Client: A proline sits in a loop of my target, a bacterial UPF0033 domain-containing protein, and my minibinder is modelled right against it.

The target is: MALKDQTPTETLDVLGRVCPYPLVLTKKQLEKMASGSILKILCDAPASAEDSIPRFAEKQGYEFESVKLEDKGYWELYIKKS

The starting binder is: SRARVRREIREMFDDMGPEGVAMLRRIKRDLRAAGSRRERMRIARRNVESFFPGWATDAVVSVFERYVRAQ

What surrounds that proline?

Consultant: Target P20 forms a largely nonpolar patch with C19, Y21, L23 and V24. Nearby helices add F56 and the charged K27, K28, E31, R55 and K59. Every complex here is a computed model, and every binding outcome a prediction rather than a measurement.

Client: The start is our first reference. In its first helix, M12 touches target L23, V24 and K27, while D15 forms salt bridges with K27 and K59 and contacts R55 and F56. Do M12→L and D15→Q together weaken or strengthen binding?

Consultant: They weaken predicted binding greatly, and the mutant has no reliable pose. Losing the charge may matter, but the substitutions cannot be judged separately.

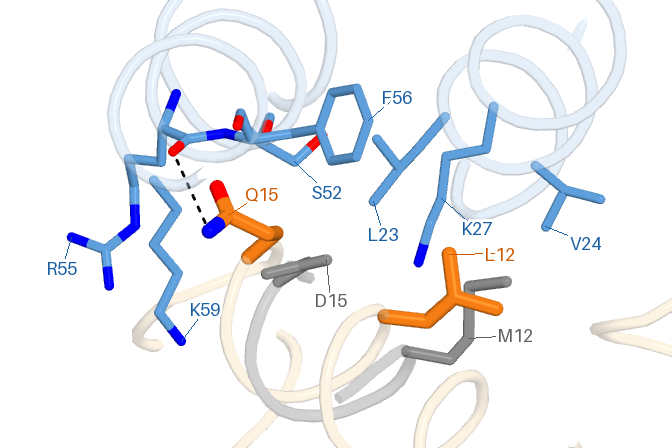
Binder M12→L and D15→Q, old side chains gray and new ones orange, with target residues including V24, K27 and K59 in blue. Each close-up shows one of several predicted models, with close polar atoms joined by dashes; some don't hold up in repeat predictions, and the text doesn't count them.

Client: Binder M16, also in the first helix, rests on target P20. Characterise the effect of M16→R.

Consultant: Very unfavourable: predicted binding suffers badly. The binder's placement becomes uncertain, plausibly because a charged group is costly to bury against proline.

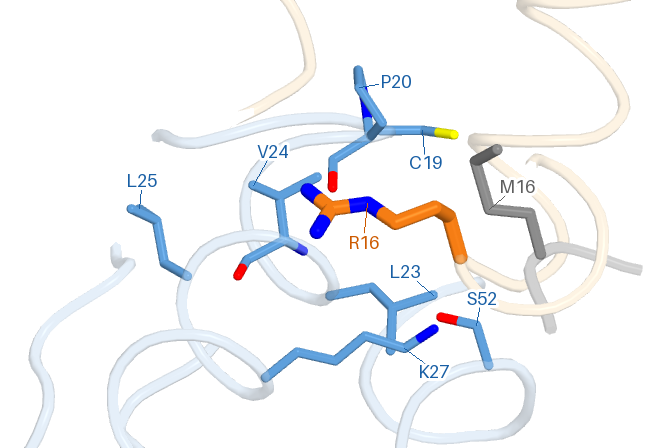
M16→R laid onto the reference pose, near target C19, P20 and L23.

Client: Binder S50, in the third helix, hydrogen-bonds to target Y21. I need something at least as good as the reference. Does S50→Y clear that bar?

Consultant: No, it is predicted to fall short. No dependable pose emerges; the ring may be too bulky here.

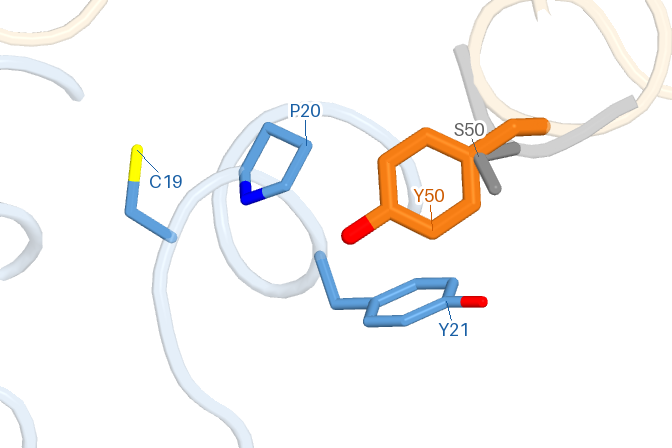
S50→Y beside target C19, P20 and Y21.

Client: Judge S50→I, which removes the hydroxyl bonded to target Y21. Does binding drop?

Consultant: No, predicted binding climbs sharply, and this mutant becomes the reference. I50 lies against target P20 and Y21. A compact hydrophobic group covering those rings probably gains more than the hydrogen bond supplies.

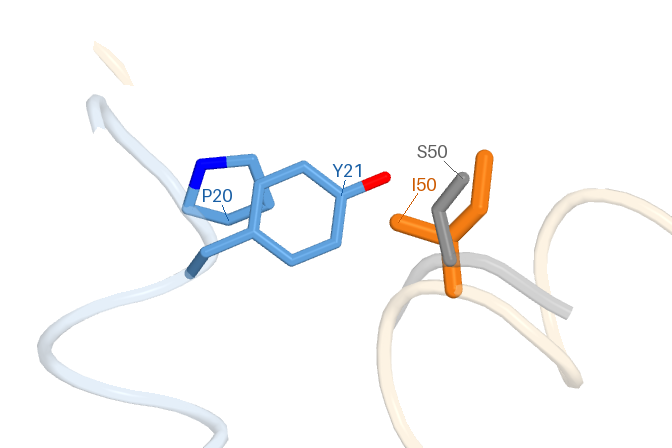
S50→I beside target P20 and Y21.

Client: Next door, binder F51 touches target P20. How would F51→L change the interaction?

Consultant: It is expected to strengthen it, so L51 joins I50 in the reference. Leucine keeps the P20 contact, although binder M16 and M23 lose touch with target C19. It may fit the proline more comfortably than a rigid ring does.

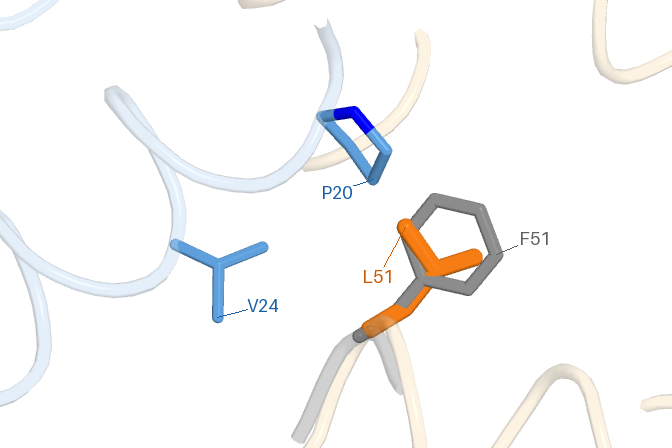
F51→L with target P20 and V24.

Client: Binder E11, in the first helix, grazes target K27 and K59, and loop residue W55 has no lasting contact. Should the mutant with E11→D and W55→K bind worse than the reference?

Consultant: No, it is predicted to bind better, and both substitutions carry forward. D11 still only brushes those lysines, while binder K55 forms a salt bridge with target E31. That pairing could explain the gain, but neither change is tested alone.

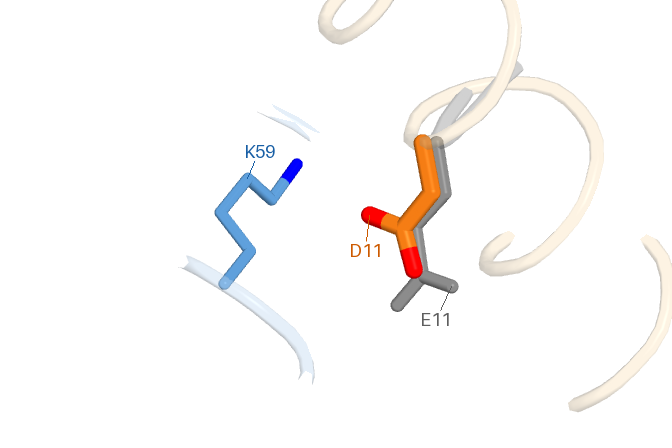
E11→D near target K59.

Client: Binder L51 now sits on target P20. Does L51→Q weaken or strengthen binding?

Consultant: It weakens predicted binding severely, leaving no trustworthy pose. Glutamine is close to leucine in size but polar, which suggests that this spot needs a nonpolar surface.

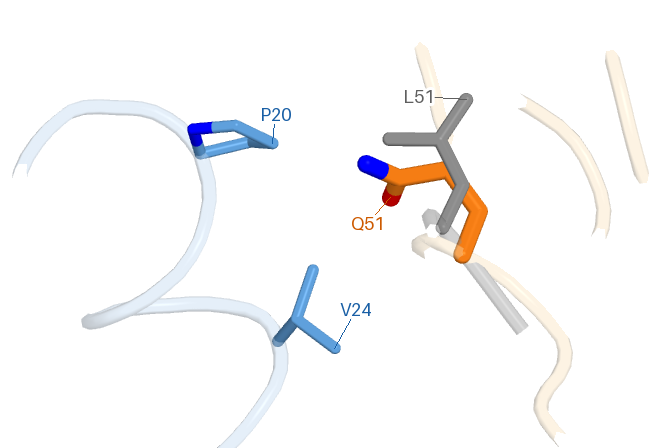
L51→Q with target P20 and V24.

Client: In the reference, binder M12 meets target V24 and K27, and L51 meets P20. What is the effect of M12→G with L51→M?

Consultant: Unfavourable: computed binding suffers. G12 makes no stable contact, and M51 only skims target V24. Binder E19 and P53 pick up target A47 and K28, respectively, but D15 leaves target F56 and the bridge to E31 goes. Lost packing at either substituted position could be responsible.

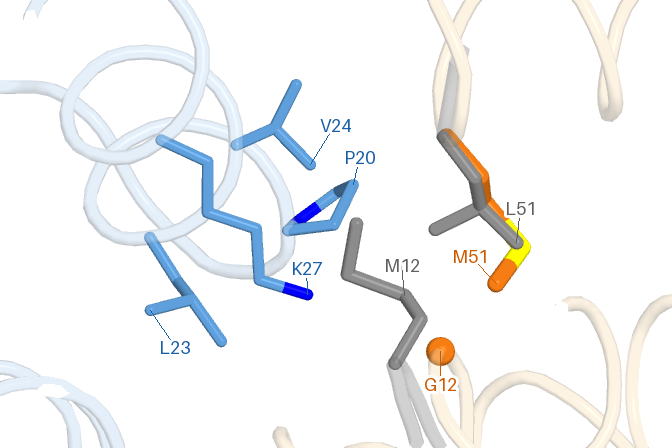
M12→G and L51→M with target P20, L23, V24 and K27.

Client: Binder P53, in a loop, touches target V24, as M12 does. Does M12→I with P53→E at least match the reference?

Consultant: No, it falls far short in the prediction. I12 scarcely reaches target L23 and K27. E53 lies against target L25 and K28, with a backbone hydrogen bond to the latter, and binder D15 gains L23. Neither substituted position now covers V24, and the bridge to E31 disappears, which may outweigh the additions.

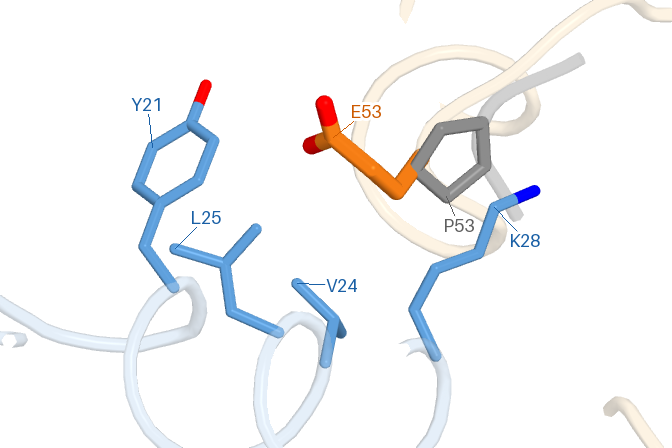
P53→E among target Y21, V24, L25 and K28.

Client: Binder D15 pairs with target K27 and K59, touches F56 and has a backbone hydrogen bond to R55. Judge D15→Y: does binding drop?

Consultant: Yes, predicted binding drops steeply. Y15 leans on target R55 and K59 without the salt bridges or the hydrogen bond, and binder M12 loses V24. The large ring probably fits too poorly to repay those losses.

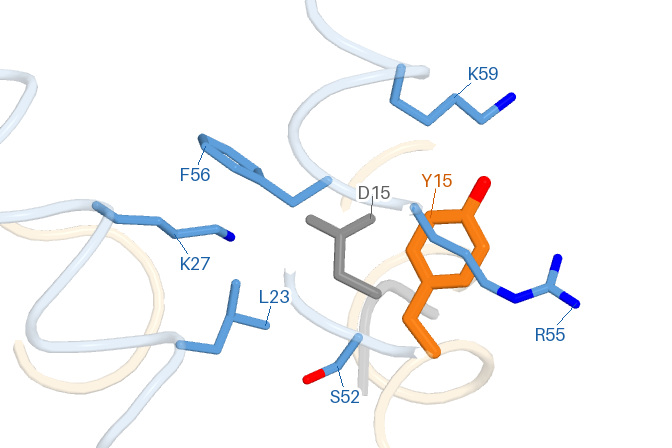
D15→Y among target K27, R55, F56 and K59.

Client: Binder E19, in the second helix, touches target C19. How would E19→S change the interaction?

Consultant: By the prediction, it likely wouldn't, and the reference stays. Serine also touches C19, so glutamate's length and charge seem dispensable.

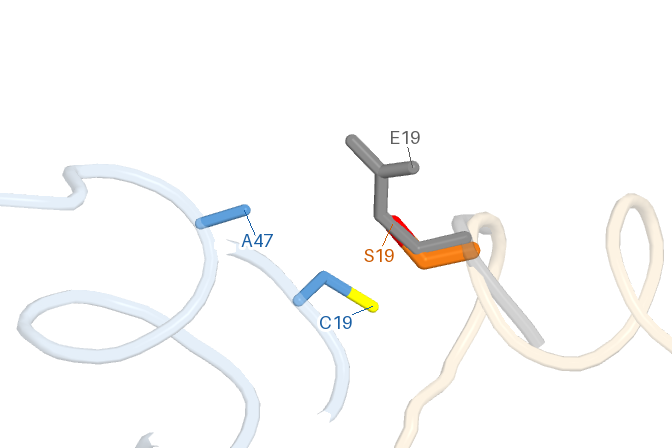
E19→S near target C19 and A47.

Client: D15→L removes the binder charge that pairs with target K27 and K59. Should this mutant bind worse?

Consultant: No, it is predicted to bind about the same, and the reference keeps D15. L15 nestles against target L23, R55 and F56 and retains the backbone hydrogen bond. Binder M12 loses V24, but D11 bridges to target K59, M16 reaches C19 and P53 reaches K28. These gains apparently offset the lost salt bridges in a way tyrosine's contacts do not.

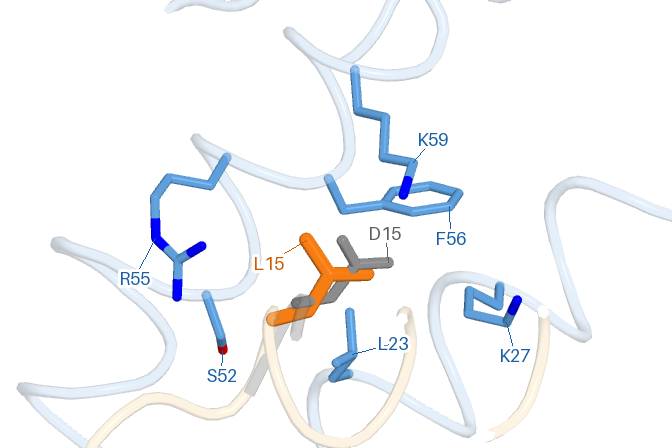
D15→L among target L23, R55, F56 and K59.

Client: Binder M12 contacts target V24 and K27, and I50 contacts P20 and Y21. Do M12→Y and I50→M weaken or strengthen binding?

Consultant: They weaken modelled binding greatly. Both new residues keep the same partners, so the contacts don't explain the loss.

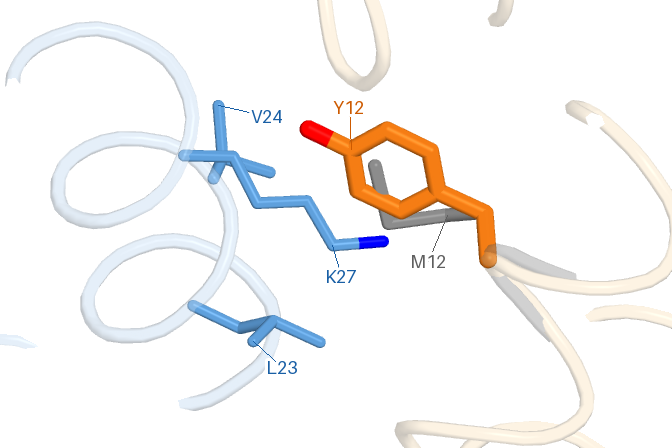
M12→Y beside target L23, V24 and K27.

Client: Neither binder R10, in the first helix, nor T57, in a loop, steadily touches the target. Characterise R10→K with T57→S.

Consultant: Neutral: predicted binding is essentially unaltered, so the reference stands. Binder D11 gains a salt bridge with target K59 and E19 touches A47, but the substituted residues remain off the interface, probably why these mild changes are tolerated.

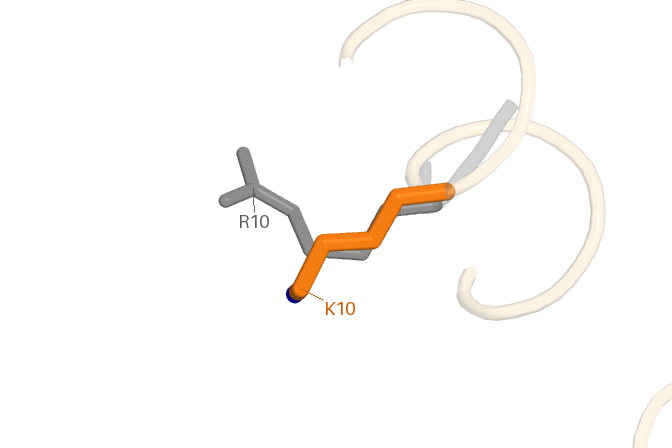
R10→K, with no target residue close enough to draw.

Client: Binder G17, in a loop, lightly brushes target D51 and R55, while binder L51 rests on P20. Is G17→D with L51→I at least as good as the reference?

Consultant: No, it is predicted to be far worse, with no convincing pose. The new aspartate might repel target D51 or strain the loop, or isoleucine's branching might fit P20 badly. This mutant cannot distinguish those possibilities.

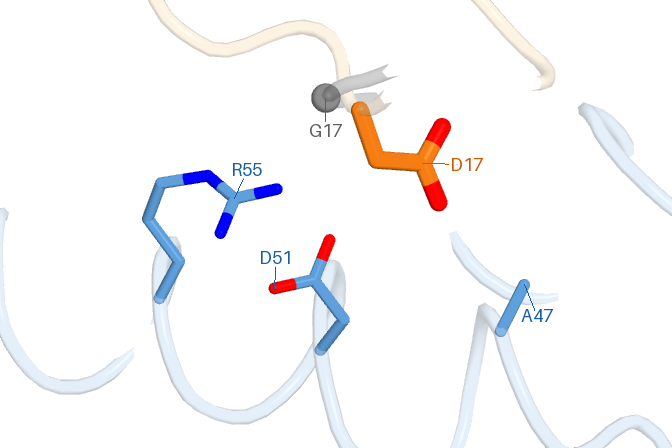
G17→D laid onto the reference pose, near target A47, D51 and R55.

Client: Judge M16→A, which shortens a binder side chain lying on target P20. Does binding drop?

Consultant: Yes, predicted binding drops a long way. A16 leaves P20 and only grazes target L23, S52 and R55, though binder D15 adds packing against K27. Alongside the arginine result, this suggests that the position needs both reach and nonpolar character.

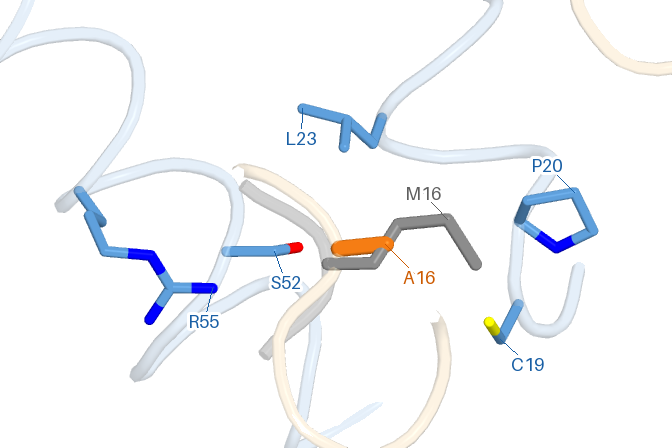
M16→A with target P20, L23, S52 and R55.

Client: Which design comes out best overall?

Consultant: The one carrying E11→D, S50→I, F51→L and W55→K. It is predicted to bind far better than the start, with a confidently modelled interface.

Its sequence is: SRARVRREIRDMFDDMGPEGVAMLRRIKRDLRAAGSRRERMRIARRNVEILFPGKATDAVVSVFERYVRAQ

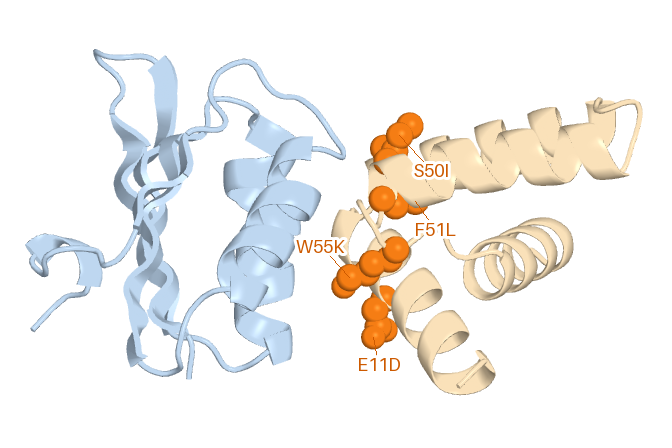
The whole final complex, target pale blue and binder pale orange, with side chains that differ from the start as orange spheres.

Client: So what does this target want from a binder?

Consultant: The predictions favour well-fitted hydrophobic side chains around target P20 and Y21: methionine at binder position 16, isoleucine at 50 and leucine at 51. Binder M12 and P53 cover target V24 and seem worth keeping, although their replacements all come paired with other substitutions.

Around that patch, binder position 15 can use aspartate to pair with target K27 and K59, or leucine to lie against L23 and F56, both preserving the backbone hydrogen bond to R55. A lysine at binder position 55 may help by reaching target E31, while positions 10, 19 and 57 tolerate the changes tried.

The predictions argue against arginine or alanine at binder position 16, polar glutamine at 51, and bulky tyrosine at 15 or 50.